Side-chain substitutions in a nanobody against a glyoxalase

The target is a glyoxalase from Catenulispora: MTALALDHVGINVPETSFPFWQELLRHLGASLELDGNHFDAHISDGTFLCVTATKEPHAGAGYHRRRTGLSHLALRLRTREDVAALVSDFLEPRGIKPLYGGPTDYDYAPGYFALYFEDPSRLKIEIMTSKVQA

The starting nanobody, numbered sequentially rather than by an antibody scheme, is: QVQLQESGGGLVQAGGSLRLSCAASGTTDDIDMMGWYRQAPGKEREFVATILYIGGKSYADSVKGRFTISRDNAKNTVYLQMNSLKPEDTAVYYCAVYYDDSSEPTYWGQGTQVTVSS

This is the structural model for those sequences.
Amino acid sequence: MTALALDHVGINVPETSFPFWQELLRHLGASLELDGNHFDAHISDGTFLCVTATKEPHAGAGYHRRRTGLSHLALRLRTREDVAALVSDFLEPRGIKPLYGGPTDYDYAPGYFALYFEDPSRLKIEIMTSKVQA
Amino acid sequence: QVQLQESGGGLVQAGGSLRLSCAASGTTDDIDMMGWYRQAPGKEREFVATILYIGGKSYADSVKGRFTISRDNAKNTVYLQMNSLKPEDTAVYYCAVYYDDSSEPTYWGQGTQVTVSS
């Protein structure tokens, strides 16, 4: 069997979203290596997310999650309490409303509990937990 | 501009079953989540079940194991199979849809009455 794992993903975000991603990923416990308009966020054992502020001449195109490309990004936390706390600790102070009425259970897997919200460019973010671990 | 049409409500004896349908028409391209809410007399509207475009389902605790939500994306139609009905399930059932960019339902149906007699 092939031992395939996700090593990293790179996303380009508008300049207005770049500080948001720094704040979010630090709040979620990632270690950031920042260099100018780029950072690597170390999420777990060797996995990381690269975030780059989109440069000219490409900044004008914008983002839309229904266009071909990234539709959403999901990050895993340990407990339901950690997921729920993100609403009061991160979203509410920033005036961000959760999608779909707030975090709730889904039938994707045992104990699957997910919160959806948007970054400033309306990139959909899912923060979830479940009883199933890889 | 989405129109929602519910059907399948009615009167049924306790222990019975009903199947609700809700068809969405109009500008349906951006519909992401579809679902059902209900409102009993003198009570606030409450969540029953939702289903994401990609198939994830969520249920209120009071209906888990008895109700099943499903959808046909090609027809923009959501269904609610209600089994083992109880008098407490008596309510007007509303279809709801969310666009990608909403934290609340974007459109509501007019409602269909479900009455469960003992």

All structures and effects on binding described here are computed predictions, not measurements.

The first design is L52V+S58R. In the nanobody's CDR2, Leu52 lies against target Tyr100 and Tyr106, while Ser58 hydrogen-bonds to target Thr104 and the Asp105 backbone. The pair is expected to hurt, and the starting sequence remains the current lead. No reliable binding geometry emerges; valine may be too short, or arginine too bulky.

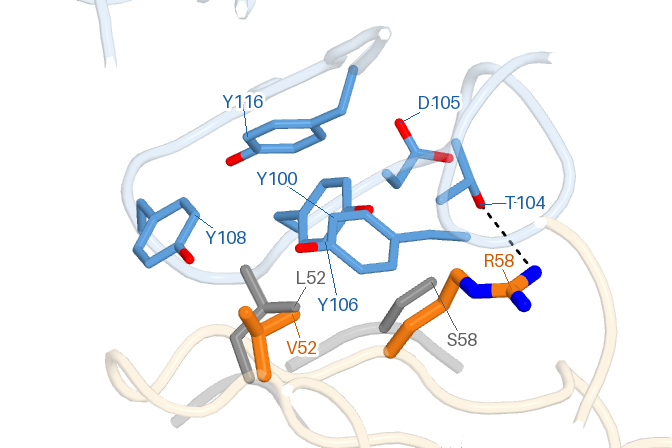
L52V+S58R near target Tyr100, Thr104, Asp105 and Tyr106, with old side chains gray, new ones orange and target residues blue. Only one of the repeated predictions is pictured each time, with dashes for its possible hydrogen bonds; the text counts only contacts that most of the models share.

Y99D+D101S alters CDR3, where Tyr99 has no stable contact and Asp101 forms a salt bridge with target Arg122. The result is a predicted gain, and this design becomes the current lead. Both new residues only graze target Arg122, with Ser101 also near target His64, so the contacts do not explain the improvement.

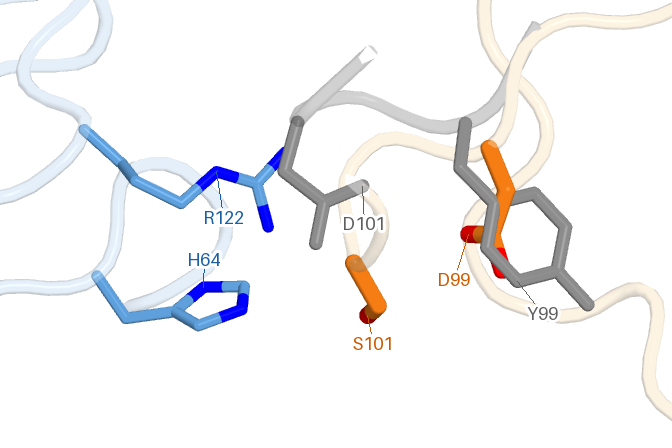
Y99D+D101S near target His64 and Arg122, with the old binder superimposed on the new pose.

Next comes D30Y+I54E+E104D. In CDR1, Asp30 pairs with target Arg66; Ile54 of CDR2 and Glu104 of CDR3 merely brush target Tyr108 and Lys97, respectively. The combination is predicted to be beneficial and is carried forward. Tyr30 rests against target His64, Glu54 forms a salt bridge with target Lys124, and Asp104 has no steady partner. Either the aromatic contact or the new charge pair could be responsible.

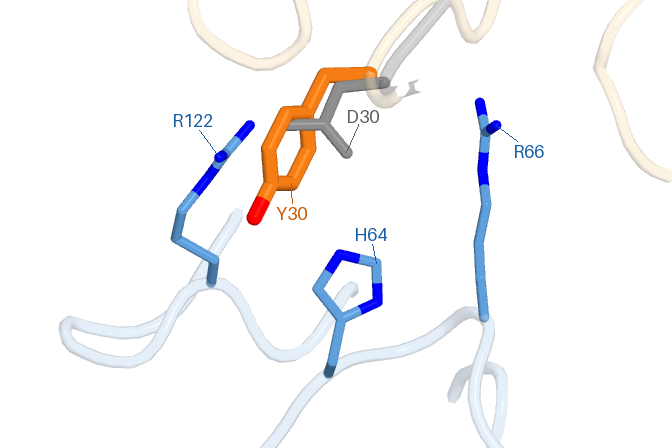
D30Y near target His64, Arg66 and Arg122, with the old binder superimposed on the new pose.

M33L+D100L replaces Met33 of CDR1, which contacts target Tyr100, and Asp100 of CDR3, which pairs with target Arg65. The design is predicted to be neutral and is not kept. Leu33 preserves the tyrosine contact, and Leu100 lies along target Arg66, while binder Asp32 switches from target Lys124 to Arg66. Gains and losses may cancel.

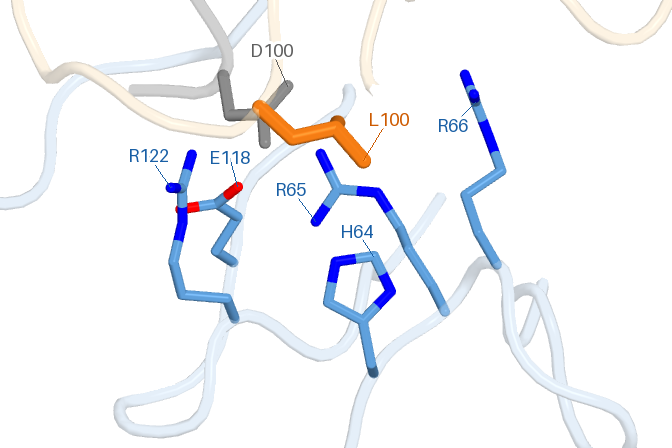
D100L among target His64, Arg65, Arg66 and Arg122.

In D32M+Y53W, the outgoing Asp32 hydrogen-bonds to target Tyr100 and pairs with target Lys124, and Tyr53 leans on target Arg66. A predicted loss follows. Met32 touches target Arg65 and Tyr100 but cannot reproduce the polar bonds, and Trp53 finds no lasting contact. Either change could account for the decline.

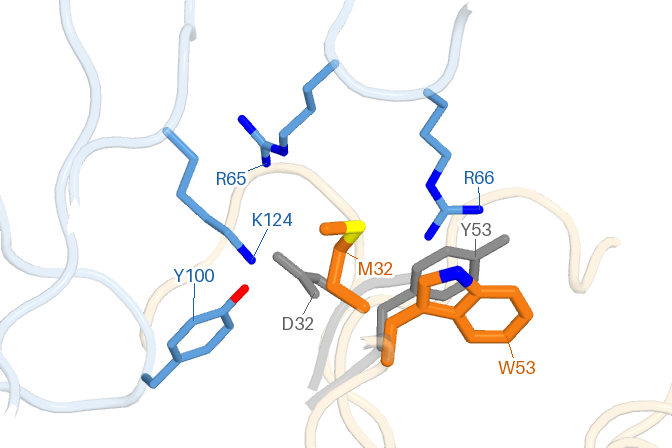
D32M+Y53W near target Arg65, Arg66, Tyr100 and Lys124.

M33Y+Y53R+S58N changes the binder's Met33, beside target Tyr100; Tyr53, beside target Arg66; and Ser58, which meets target Asp105 and Tyr106. The set is expected to reduce affinity. Tyr33 keeps its contact, but Asn58 bonds to target Thr104 instead, and Arg53 disengages, perhaps repelled by the target's arginine.

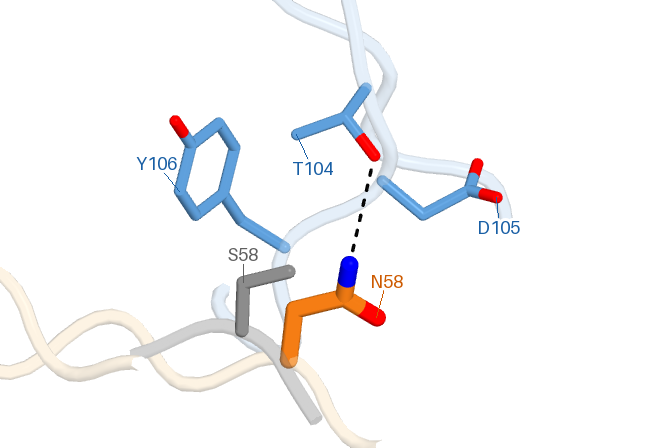
S58N beside target Thr104, Asp105 and Tyr106.

Y30D+K57T+S101N removes Tyr30 from target His64, Lys57 from backbone hydrogen bonds and a salt bridge with target Asp107, and Ser101 from the edge of target Arg122. This design is predicted to be deleterious. Thr57 retains backbone pairing but has no charge to offer, while Asp30 and Asn101 make only glancing contacts. The missing charge pair and aromatic contact are plausible causes.

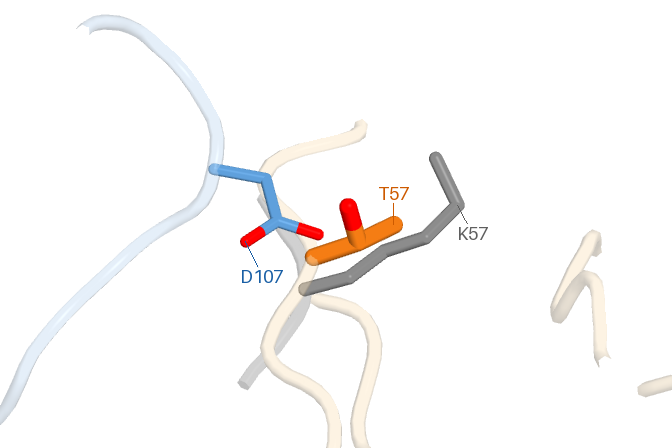
K57T beside target Asp107.

Y98W+D100L acts on CDR3, where Tyr98 contacts target Tyr100 and Asp100 pairs with target Arg65. The predicted gain is large, and the design becomes the current lead. Trp98 sits against target Tyr100, and Leu100 against target Arg66. Binder Ser101 now hydrogen-bonds to target Glu118, and binder Ser102 and Ser103 to the backbone of target Tyr100 and Pro98, although binder Asp32 loses its salt bridge. Because D100L brought no gain alongside M33L, the larger ring may help seat the loop, alone or together with the leucine.

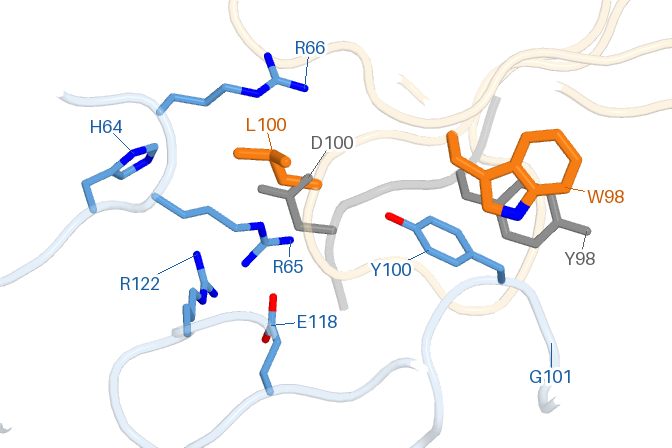
Y98W+D100L near target Arg65, Arg66, Tyr100 and Glu118.

K57T+W98Y exchanges Lys57, the partner of target Asp107, and Trp98, the neighbor of target Tyr100. It is expected to hurt considerably. Thr57 still hydrogen-bonds to the aspartate, without a salt bridge. Tyr98 shifts to target Leu99, and the new bonds from binder serines 101 to 103 disappear. This fits a role for tryptophan in positioning CDR3, though K57T may share the cost.

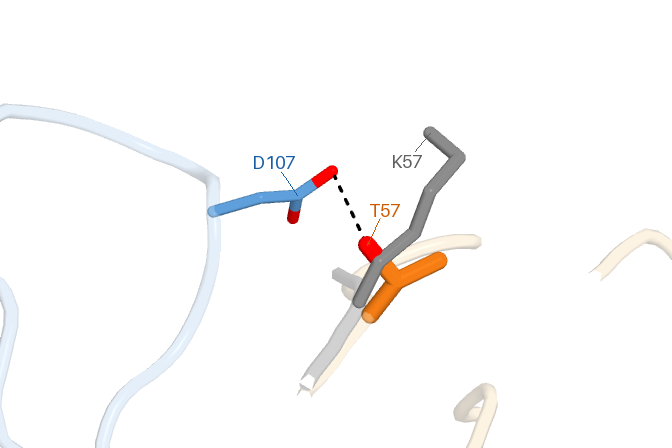
K57T beside target Asp107.

In I31Q+L100W, both original residues meet target Arg66, Ile31 through a backbone hydrogen bond and Leu100 through packing. A large loss is predicted. Gln31 keeps the bond, and Trp100 spreads across target His64, Arg65 and Arg122. However, binder Trp98 leaves target Tyr100 and binder Ser101 leaves target Glu118, suggesting that the extra bulk displaces the loop.

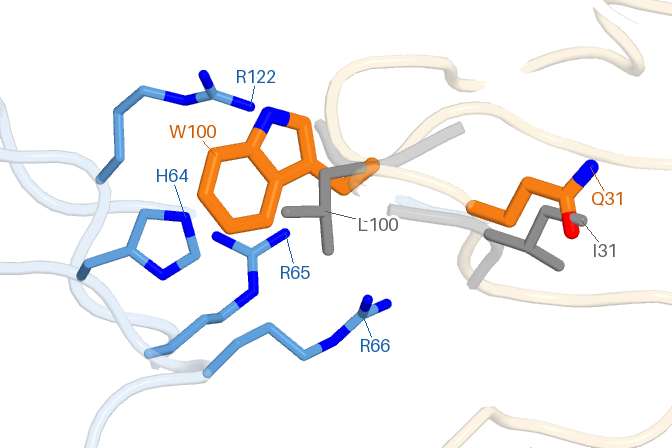
I31Q+L100W near target His64, Arg65, Arg66 and Arg122.

D29Q+D32M+L52V involves Asp29, with a backbone hydrogen bond to target Arg66; Asp32, bonded to target Tyr100; and Leu52, nestled among target Tyr100, Tyr106 and Tyr116. The design is predicted to be strongly deleterious. Its placement on the target is too uncertain to assign contacts. The earlier L52V design behaved similarly, hinting that the tyrosines need leucine's reach.

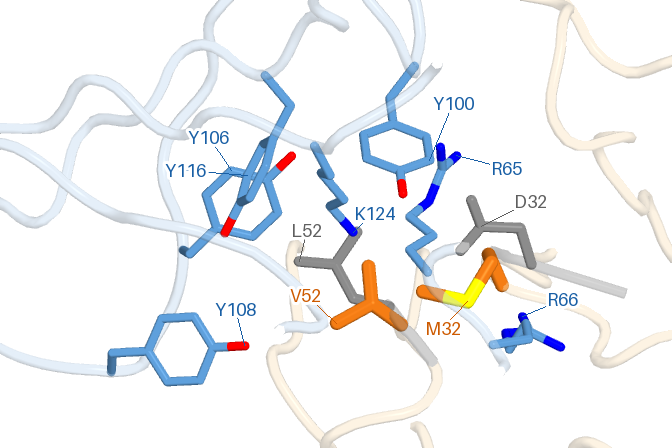
L52V and D32M near target Tyr100, Tyr106 and Tyr116, with the variant superimposed on the earlier design's pose.

Y30D+L100D+S101D restores the starting aspartates in place of Tyr30, against target His64 and Arg66; Leu100, against target Arg66; and Ser101, bonded to target Glu118. Affinity is expected to fall sharply. Asp100 pairs with target Arg122, but the other aspartates make little contact, and binder Trp98 loses target Tyr100. Charge pairing on this basic patch apparently cannot replace the packing.

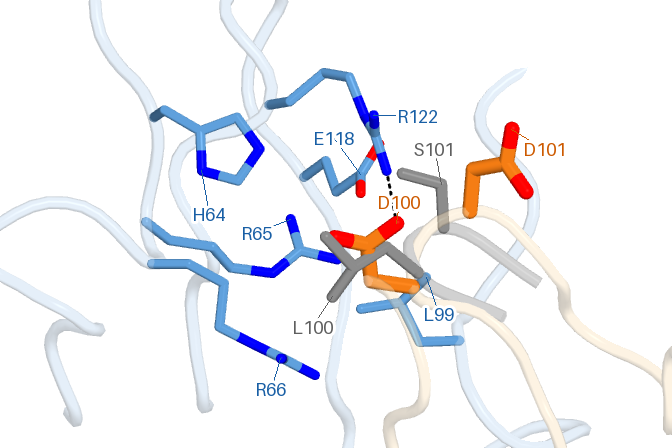
L100D and S101D near target Arg65, Arg66, Glu118 and Arg122.

Y30D+K57T+S101N is now applied to the current lead, where Tyr30 contacts target His64 and Arg66, Lys57 pairs with target Asp107, and Ser101 bonds to target Glu118. Here the predicted loss is large. Asp30 makes only slight contact, Thr57 lacks the salt bridge, Asn101 turns to target Arg122, and binder Leu100 leaves target Arg66. The substitutions may cost more now because there is a better-seated CDR3 to disturb.

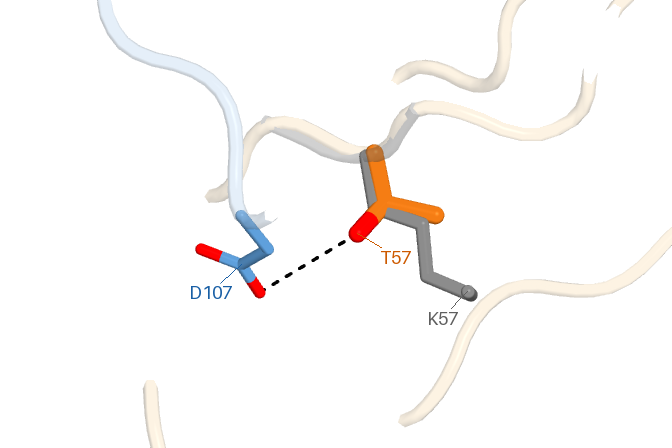
K57T beside target Asp107.

D32S+Y53L+G56M replaces Asp32, bonded to target Tyr100; Tyr53, against target Arg66; and Gly56 of CDR2, which makes a backbone hydrogen bond with target Tyr108. These changes are expected to hurt badly. Leu53 keeps its contact, but Ser32 loses its hydrogen bond. Met56 reaches target Tyr106, Tyr108 and Tyr112, while neighboring binder Lys57 loses its salt bridge. A side chain at position 56 may disturb the close approach that glycine allows.

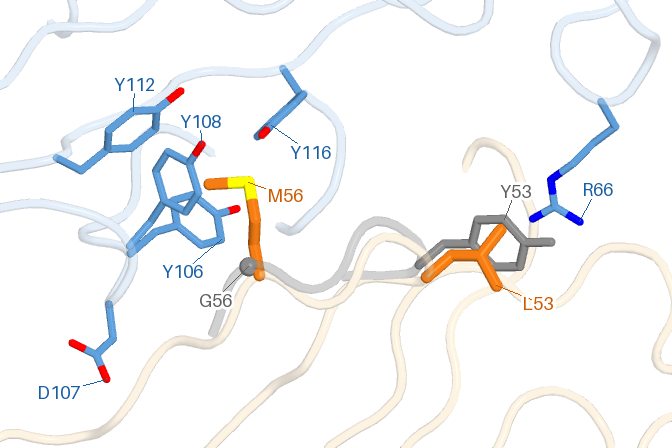
G56M and Y53L near target Arg66, Tyr106, Tyr108 and Tyr112.

S101K+S102W+S103F changes the CDR3 serines that hydrogen-bond to target Glu118 and to the backbone of target Pro98, Tyr100 and Gly101. The outcome is a large predicted loss. All those bonds vanish: Lys101 skims target Arg122, Phe103 rests on it, and Trp102 has no stable partner. Large side chains probably keep the two backbones apart.

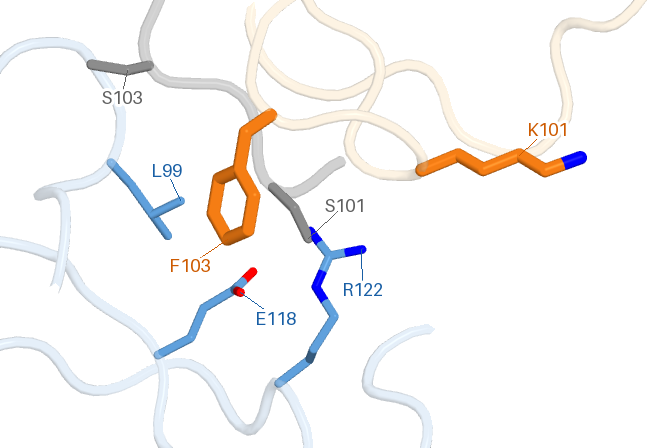
S101K and S103F near target Leu99, Glu118 and Arg122, with the old binder superimposed on the new pose.

L52Y+Y53W+S102I enlarges Leu52, among the target's tyrosines; Tyr53, against target Arg66; and Ser102, paired with the backbone of target Tyr100. The design is expected to reduce affinity greatly. No dependable complex is obtained, so crowding is a possible explanation but cannot be traced to one position.

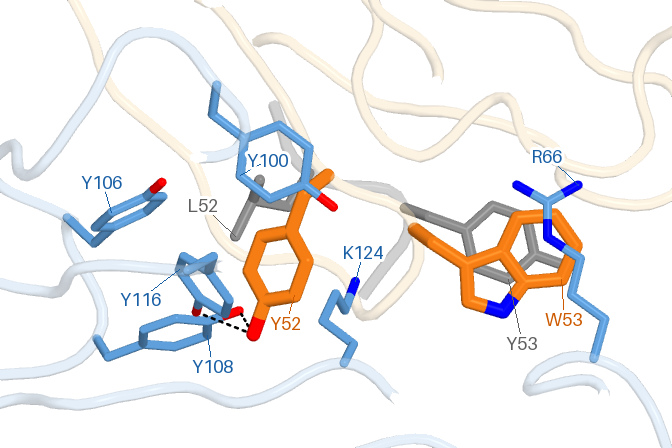
L52Y and Y53W near target Arg66, Tyr100, Tyr106 and Tyr116.

K57L+L100R replaces Lys57, paired with target Asp107, and Leu100, lying along target Arg66. It is predicted to be highly deleterious. Leu57 scarcely reaches the aspartate, Arg100 only brushes target Leu99 and Arg122, and binder Trp98 and Ser101 lose their partners. The design removes a complementary charge and puts a positive one near the target's arginines, and both probably matter.

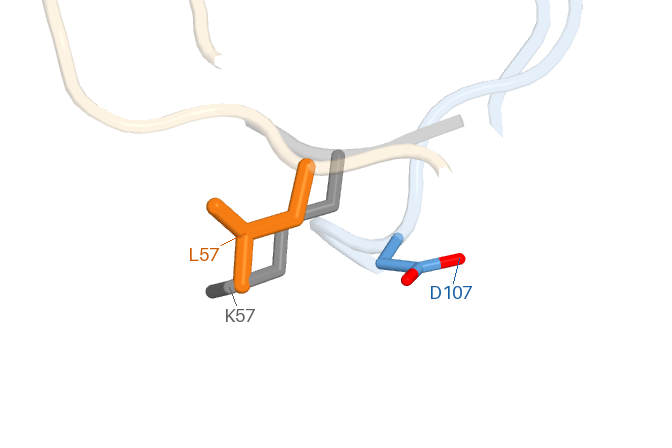
K57L beside target Asp107.

Y30D+S101D substitutes Tyr30, against target His64 and Arg66, and Ser101, bonded to target Glu118. The pair is expected to hurt. Asp30 makes only marginal contact, and binder Leu100 leaves target Arg66. Asp101 gains a salt bridge with target Arg122 but sits near Glu118, where repulsion is likely. The predicted loss is smaller than when L100D was included, which supports leucine at binder position 100.

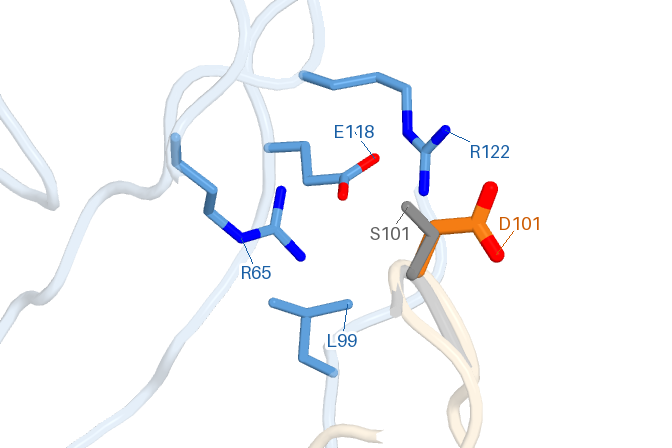
S101D near target Arg65, Glu118 and Arg122.

The best design overall is the one obtained with Y98W+D100L. It carries D30Y+I54E+Y98W+Y99D+D100L+D101S+E104D, has a confidently modelled interface, and is expected to bind far better than the starting nanobody.

Its sequence is: QVQLQESGGGLVQAGGSLRLSCAASGTTDYIDMMGWYRQAPGKEREFVATILYEGGKSYADSVKGRFTISRDNAKNTVYLQMNSLKPEDTAVYYCAVWDLSSSDPTYWGQGTQVTVSS

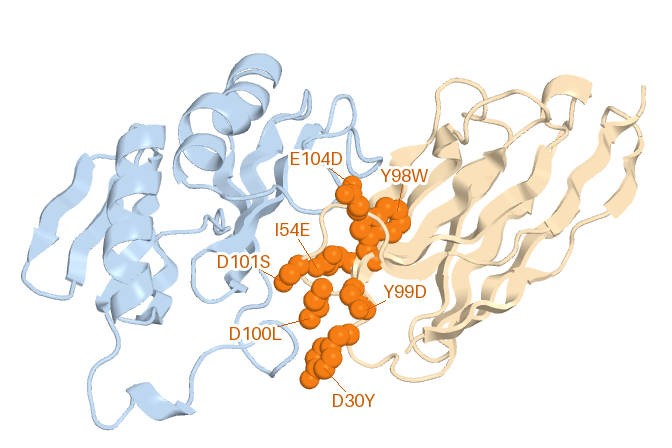
The final complex, with the target pale blue, the binder pale orange and side chains that differ from the start as orange spheres.

The predictions favor a binder that surrounds target Tyr100, using tryptophan at position 98, leucine at 52, methionine at 33 and a hydrogen-bonding aspartate at 32. Against target His64 and Arg66, they favor uncharged packing from binder Tyr30, Tyr53 and Leu100. Complementary charges appear useful at binder Lys57, opposite target Asp107, and possibly Glu54, opposite target Lys124. Small residues suit the close approaches: Gly56 and Ser58 in CDR2, and serines 101 to 103 in CDR3, which bond to target Glu118 and the backbone from Pro98 to Gly101.

The predictions disfavor shrinking or enlarging binder Leu52, removing the charge at 57, putting tryptophan or a charged residue at 100, and adding bulk at the small positions. They also argue against returning aspartates to 30 and 101 simply because target arginines are close by. Since every design combines substitutions, most of these single-position preferences remain inferences.